Client: Which surface does the binder cover on this Geomonas sulfate transporter?

Target sequence: MDELTIESWQDPAAPGALGMKLTGSVTIAQAAGLKDELVAALGKGKDLKLDVSQVSEIDLTGLQLLEATHRSATLAGKLFCLEIGGNRAYLDTVEAAGFRRHMGCKHDTKNTCIWVGGDY

Starting binder: GWRELSEREVRRLARRLGDVEVEEAIELDDGRVKAAYRDDDGEWRLATADSLDDISPEDSRSLDLLN

Consultant: Mainly two helical stretches of the target, Ile28 to Leu42 and Leu60 to Leu75, where hydrophobic side chains lie among charged ones such as Lys35, Arg71 and the neighboring Asp59. The structures are models, so every effect on binding is a prediction, not a measurement.

Client: What happens with p.Glu24Val + p.Lys34Met + p.Arg61Lys in the binder?

Consultant: Glu24 hydrogen-bonds to target Thr61, Lys34 rests on target Ile28 and Ala29, and Arg61 pairs with target Asp36. Predicted affinity is far lower. No reliable binding arrangement emerges, so the cause is unclear.

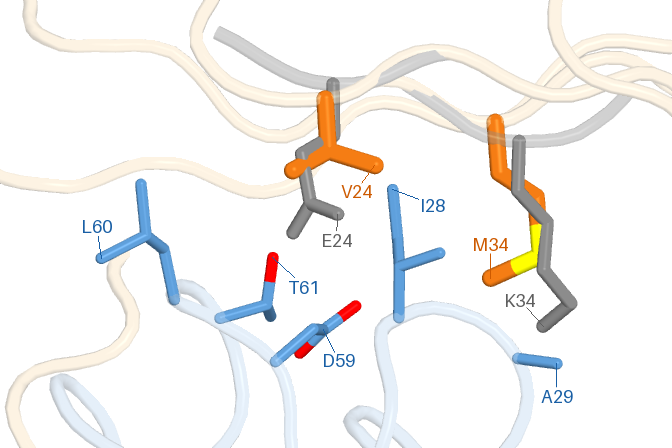
Binder edits p.Glu24Val + p.Lys34Met near target Ile28, Asp59 and Thr61, with old side chains gray, new ones orange and target residues blue. Throughout, dashed lines are the polar contacts of just the one model drawn; a bond that most other predictions lack is treated as absent in the text.

Client: And p.Glu23Lys + p.Leu63Val + p.Leu66Gln?

Consultant: Glu23 grazes target Leu60, Leu63 meets target Gln64 and Leu65, and Leu66 lies on target Ser72 and Leu75. The modelled interaction gets much weaker. The binder cannot be placed with confidence; losing hydrophobic bulk from its tail may contribute.

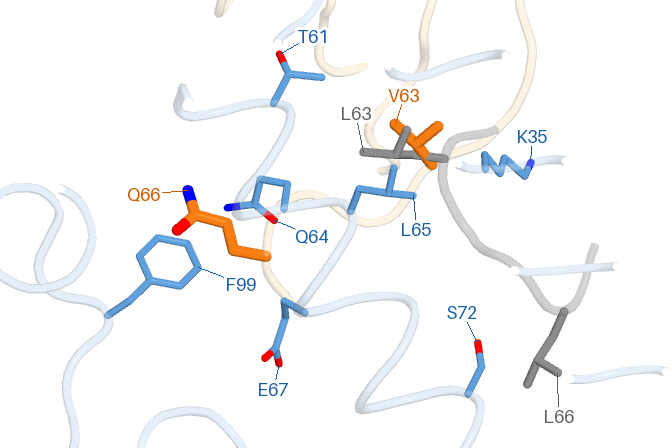
Edits p.Leu63Val + p.Leu66Gln, overlaid on the earlier pose, near target Gln64, Leu65 and Ser72.

Client: How about p.Glu23Tyr + p.Leu28Tyr + p.Thr48Ser?

Consultant: Only Glu23 reaches the target, brushing its Leu60. The combination is predicted to boost binding and becomes the current lead. Tyr23 lightly touches target Leu60, Tyr28 skims target Ala29, and Ser48 makes no steady contact. Binder Trp2 gains packing on target Ala29, and Glu24 a hydrogen bond to the target's Leu60 backbone. The binder may simply sit better, but no single edit can take the credit.

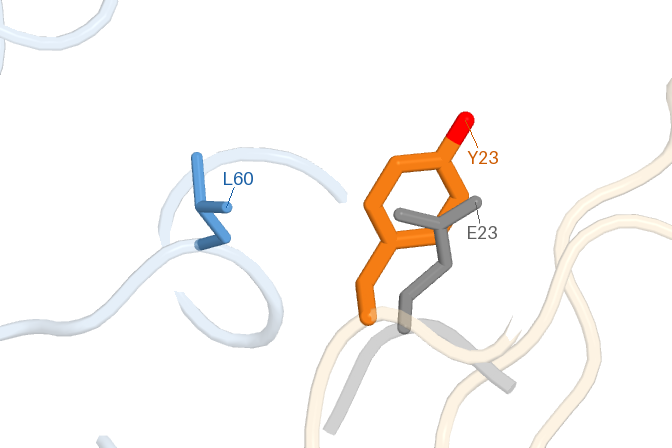
Edit p.Glu23Tyr beside target Leu60.

Client: From there, p.Glu24Ile + p.Lys34Ser + p.Trp44Ser?

Consultant: Glu24 hydrogen-bonds to target Leu60 and Thr61, Lys34 to the target's Ala29 backbone, and Trp44 to target Gln64. Predicted affinity falls sharply. There is no dependable pose, perhaps because these bonds and the large tryptophan surface go together.

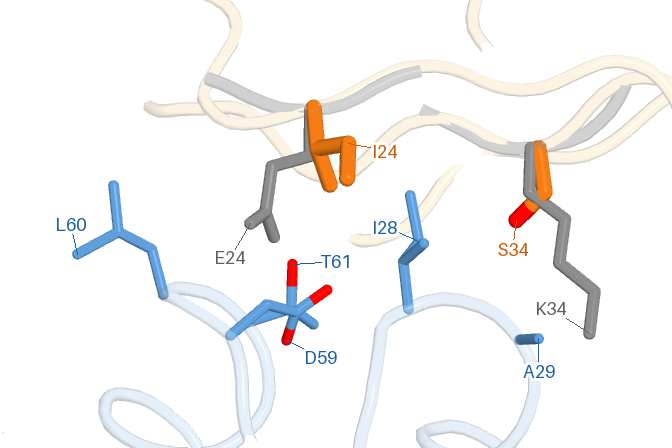
Edits p.Glu24Ile + p.Lys34Ser, overlaid on the earlier pose, near target Ile28, Ala29 and Thr61.

Client: What about p.Ala25Lys + p.Arg61Asn + p.Leu65Glu?

Consultant: Ala25 grazes target Ile28, and Arg61 pairs with target Asp36. Binder Leu65 nestles among target Lys35, Leu38, Val39, Ala68 and Thr69. This is predicted to diminish binding greatly. The salt bridge disappears, and Glu65 only skims that pocket, probably because a carboxylate is costly to bury among nonpolar groups.

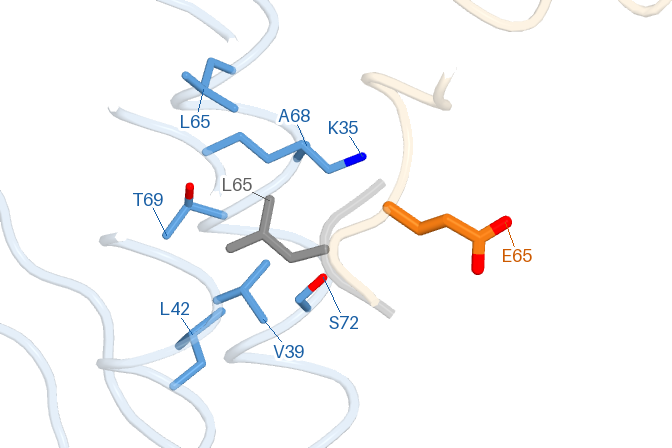
Edit p.Leu65Glu near target Lys35, Val39, Ala68 and Thr69.

Client: And p.Ala35Met + p.Ala36Val + p.Leu66Glu?

Consultant: Ala35 brushes target Ile28, Ala36 sits on target Thr61, and Leu66 covers target Ser72 and Leu75. The modelled interaction gets weaker. Val36 adds contact with target Ile28, but Glu66 leaves target Leu75, and hydrogen bonds are lost elsewhere. Charge may suit this spot less well than leucine does.

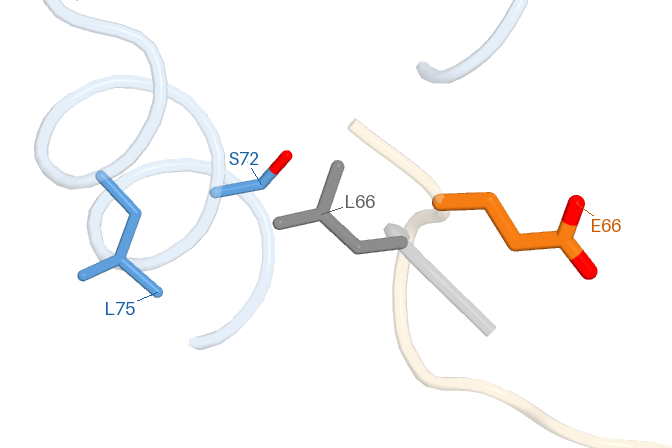
Edit p.Leu66Glu beside target Ser72 and Leu75.

Client: What does p.Glu24Thr + p.Trp44Asn + p.Leu63Tyr do?

Consultant: Glu24 bonds to target Leu60 and Thr61, Trp44 lies against target Gln64, and Leu63 loosely touches the area around target Leu65. Predicted affinity is much lower. Tyr63 packs more closely and hydrogen-bonds to target Gln64, but Asn44 hardly reaches that residue, and Thr24 trades the glutamate's bonds for contact with target Ile28. Those losses plausibly outweigh the gains.

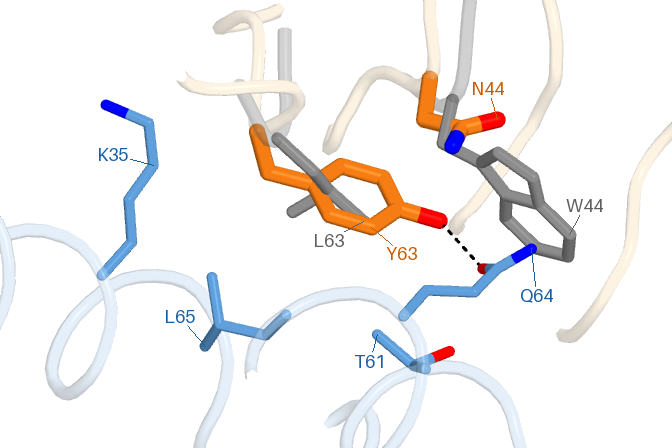
Edits p.Leu63Tyr + p.Trp44Asn near target Lys35, Thr61, Gln64 and Leu65.

Client: How does p.Ala25Trp + p.Ser62Glu + p.Leu63Phe fare?

Consultant: Ala25 skims target Ile28, Ser62's backbone bonds to target Lys35, and Leu63 is loosely seated. The modelled interaction gets far weaker. Trp25 gains little, Glu62 keeps the backbone bond, and Phe63 settles on target Thr61, Gln64 and Leu65. Binder Asp64 loses its bond to target Lys35, but the contacts hardly explain so large a drop.

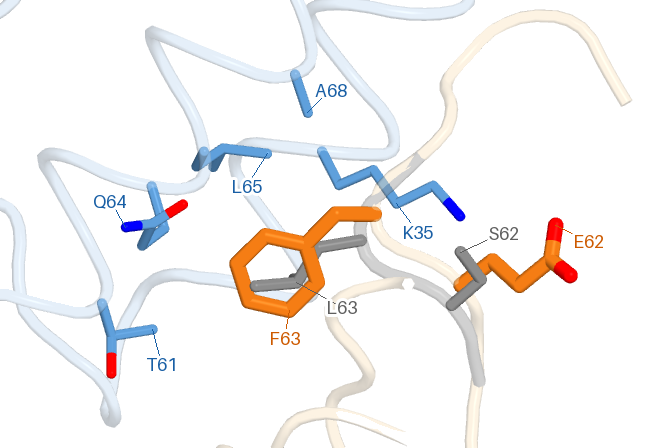
Edits p.Leu63Phe + p.Ser62Glu near target Lys35, Thr61, Gln64 and Leu65.

Client: And p.Glu24Arg + p.Lys34Asp + p.Arg61Trp?

Consultant: Glu24 makes its hydrogen bonds close to the like-charged target Asp59. Lys34 contacts target Ile28 and Ala29. Arg61 pairs with target Asp36 but sits near the positive target Lys35. Predicted affinity is higher, and this becomes the current lead, retaining the earlier tyrosines and Ser48.

The binder shifts. Arg24 forms a salt bridge with target Asp59, Asp34 touches target Ile28, and Trp61 spreads over target Ala31, Ala32, Lys35 and Leu65. Binder Tyr28 now hydrogen-bonds to the target's Ala29 backbone, and Leu66 takes over the pocket at target Leu38 and Val39. Relieving charge repulsion while covering nonpolar surface probably helps, though the edits' shares cannot be separated.

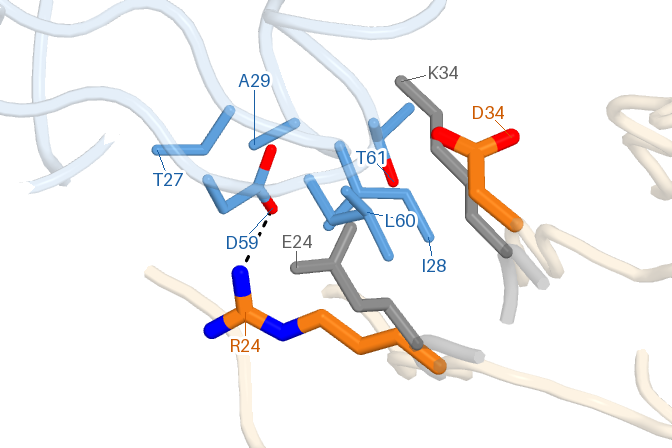
Edits p.Glu24Arg + p.Lys34Asp near target Ile28, Ala29, Asp59 and Thr61.

Client: What about p.Leu63Ile + p.Asp64Glu + p.Leu66Val?

Consultant: Leu63 rests on target Thr61, Gln64 and Leu65, Asp64 links target Gln64 and Arg71, and Leu66 fills the pocket. These edits are predicted to diminish binding severely. Glu64 keeps the salt bridge, but Ile63 and Glu64 lose their hydrogen bonds to target Gln64. Val66 retreats to target Ser72 as binder Leu65 moves toward the pocket. Even conservative swaps seem able to unseat this tail.

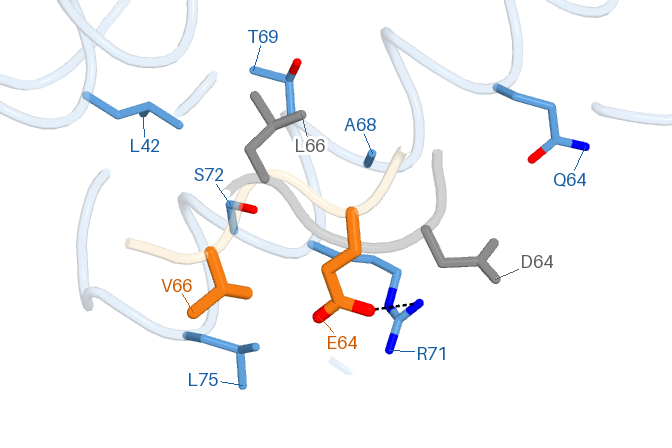
Edits p.Leu66Val + p.Asp64Glu near target Gln64, Ala68, Arg71 and Ser72.

Client: And p.Tyr28Gln + p.Asp34Ser + p.Asp64Gln?

Consultant: Tyr28 holds target Ala29, Asp34 touches target Ile28, and Asp64 bonds to target Gln64 and Arg71. The modelled interaction gets much weaker. Each replacement makes only glancing contact. A neutral glutamine cannot form the salt bridge to target Arg71, which is probably part of the cost.

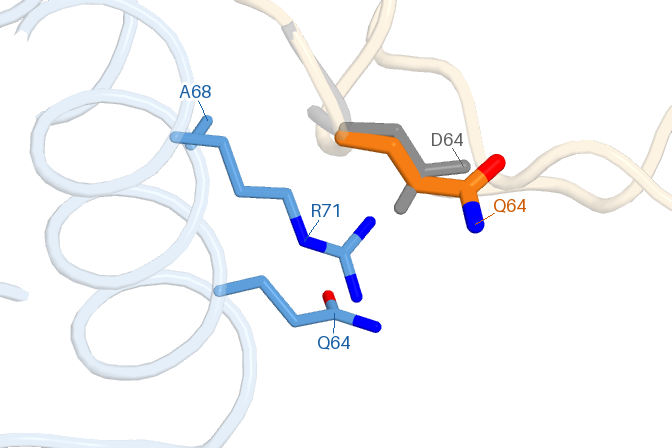
Edit p.Asp64Gln near target Gln64, Ala68 and Arg71.

Client: What comes of p.Tyr28Glu + p.Asp34Asn + p.Asn67Met?

Consultant: Tyr28 and Asp34 lie on target Ala29 and Ile28, respectively, while Asn67 brushes target Lys35 and Val39. Predicted affinity is lower. Asn34 keeps its contact and Met67 reaches target Leu42 and Ser72, but Glu28 has no steady partner, and binder Leu66 loses target Leu38. The added packing apparently fails to compensate.

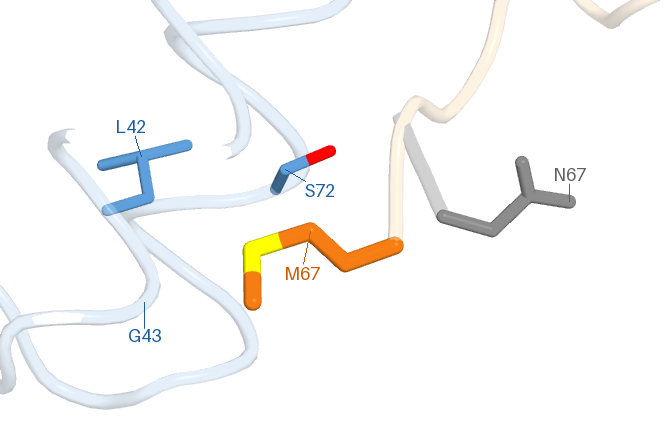
Edit p.Asn67Met near target Leu42, Gly43 and Ser72.

Client: How about p.Gly1Glu + p.Arg24Lys + p.Asp34Tyr?

Consultant: Gly1 grazes target Met1, Arg24 pairs with target Asp59, and both Arg24 and Asp34 touch target Ile28. This is predicted to diminish binding greatly. No trustworthy pose remains to explain why. Keeping a positive charge at binder position 24 is not enough in this combination.

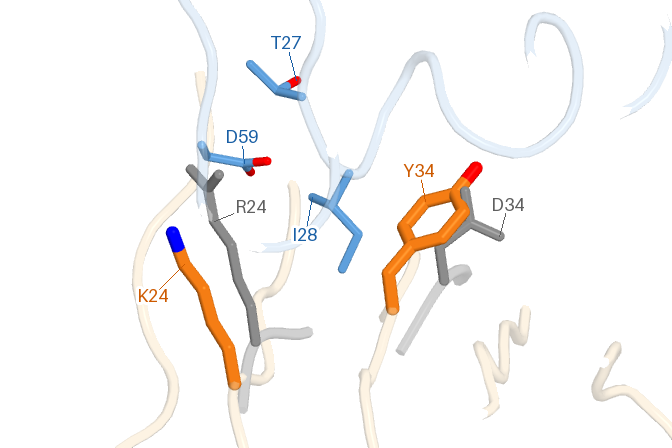
Edits p.Arg24Lys + p.Asp34Tyr near target Thr27, Ile28 and Asp59.

Client: And p.Ala25Val + p.Tyr28Phe + p.Leu63Ile?

Consultant: Ala25 skims target Ile28, Tyr28 bonds to the target's Ala29 backbone, and Leu63 lies across target Thr61, Gln64 and Leu65. Predicted affinity drops steeply. Phe28 keeps its packing but lacks the hydroxyl for that bond. Ile63 loses target Thr61, and neighboring binder Asp64 releases target Gln64 and Arg71. Isoleucine's branch near the backbone may distort the tail.

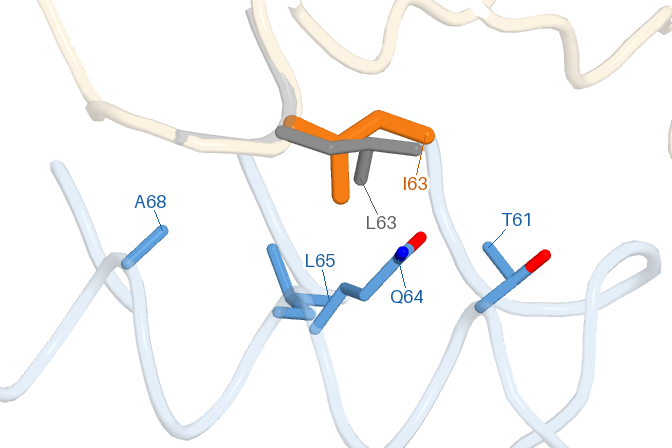
Edit p.Leu63Ile near target Thr61, Gln64, Leu65 and Ala68.

Client: What does p.Arg24Ala + p.Tyr28Leu + p.Trp61Ile do?

Consultant: Arg24 pairs with target Asp59, Tyr28 holds target Ala29, and Trp61 covers the patch around target Ala32. The modelled interaction gets far weaker. The binder has no convincing placement, plausibly because smaller aliphatic groups can supply neither the polar bonds nor the broad ring surface.

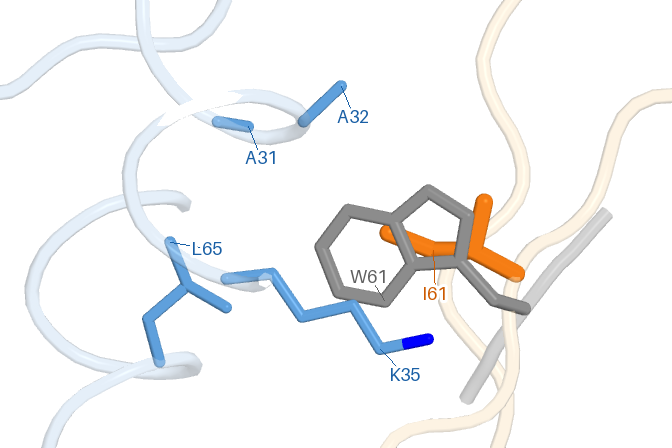
Edit p.Trp61Ile near target Ala31, Ala32, Lys35 and Leu65.

Client: And p.Trp61Val + p.Asp64Gly + p.Leu65Phe?

Consultant: Trp61 covers that same patch, Asp64 bonds to target Gln64 and Arg71, and binder Leu65 rests on target Arg71, Ser72 and Leu75. Predicted affinity is far lower. The binder moves, and none of the new residues holds a steady contact. Removing the large ring and the salt bridge together likely leaves the tail unanchored.

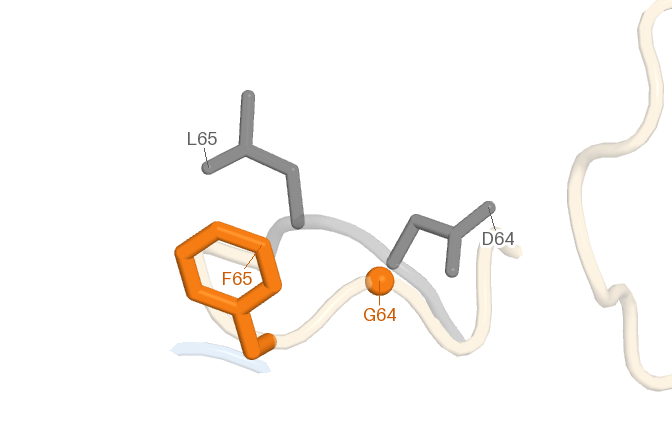
Edits p.Leu65Phe + p.Asp64Gly, with the old binder overlaid on the new pose and no target residue near enough to draw.

Client: What about p.Tyr23Asn + p.Leu65Phe + p.Asn67Pro?

Consultant: Tyr23 lies on target Leu60, binder Leu65 on target Arg71, Ser72 and Leu75, and Asn67 brushes target Lys35 and Val39. The set is predicted to diminish binding. Asn23 keeps its contact and Pro67 grazes target Leu75, while Phe65 swings toward target Lys35, Val39 and Ala68. Hydrogen bonds to target Gln64 and Ala29 vanish, suggesting that the rearranged tail fits less well.

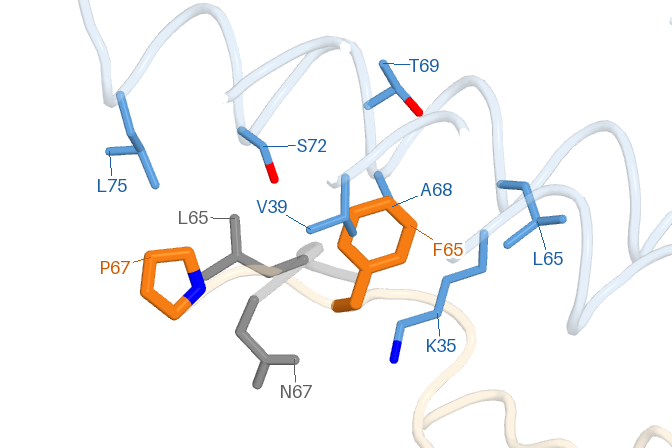
Edits p.Leu65Phe + p.Asn67Pro near target Lys35, Val39, Ala68 and Leu75.

Client: Which design is best overall?

Consultant: The current lead, carrying p.Glu23Tyr + p.Glu24Arg + p.Leu28Tyr + p.Lys34Asp + p.Thr48Ser + p.Arg61Trp. Its predicted affinity is far higher than at the start, and its interface is modelled with confidence.

Final binder: GWRELSEREVRRLARRLGDVEVYRAIEYDDGRVDAAYRDDDGEWRLASADSLDDISPEDSWSLDLLN

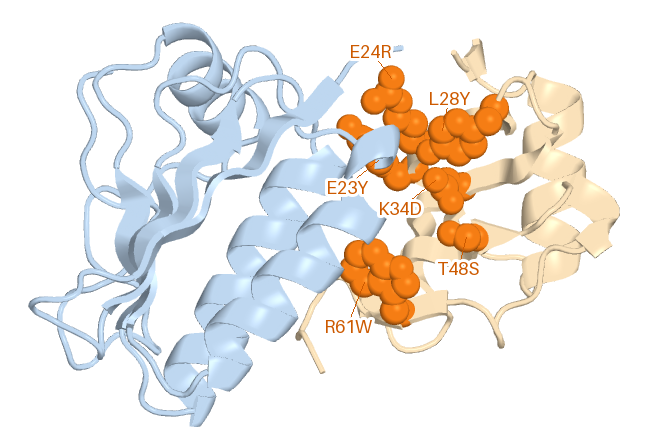
The final complex, with the target pale blue, the binder pale orange and side chains that differ from the start as orange spheres.

Client: So what does this target want from a binder?

Consultant: Every step combines edits, so preferences at single positions are inferences. On the binder's strands, the predictions favor arginine at 24 opposite target Asp59, tyrosine at 28 to cover and hydrogen-bond to target Ala29, and tryptophan at 61 over target Ala31, Ala32, Lys35 and Leu65. Binder Ile26 and Asp34 add contact with target Ile28, Tyr23 with target Leu60, and Trp44 with target Gln64.

In the binder's tail, they favor leucine at 63 against target Thr61 and Leu65, aspartate at 64 linking target Gln64 and Arg71, leucine at 65 beside target Leu75, and leucine at 66 in the pocket of target Leu38, Val39, Ala68 and Thr69. They argue against shrinking the tryptophans, neutralizing binder Asp64, or exchanging the tail leucines for polar, beta-branched or aromatic residues.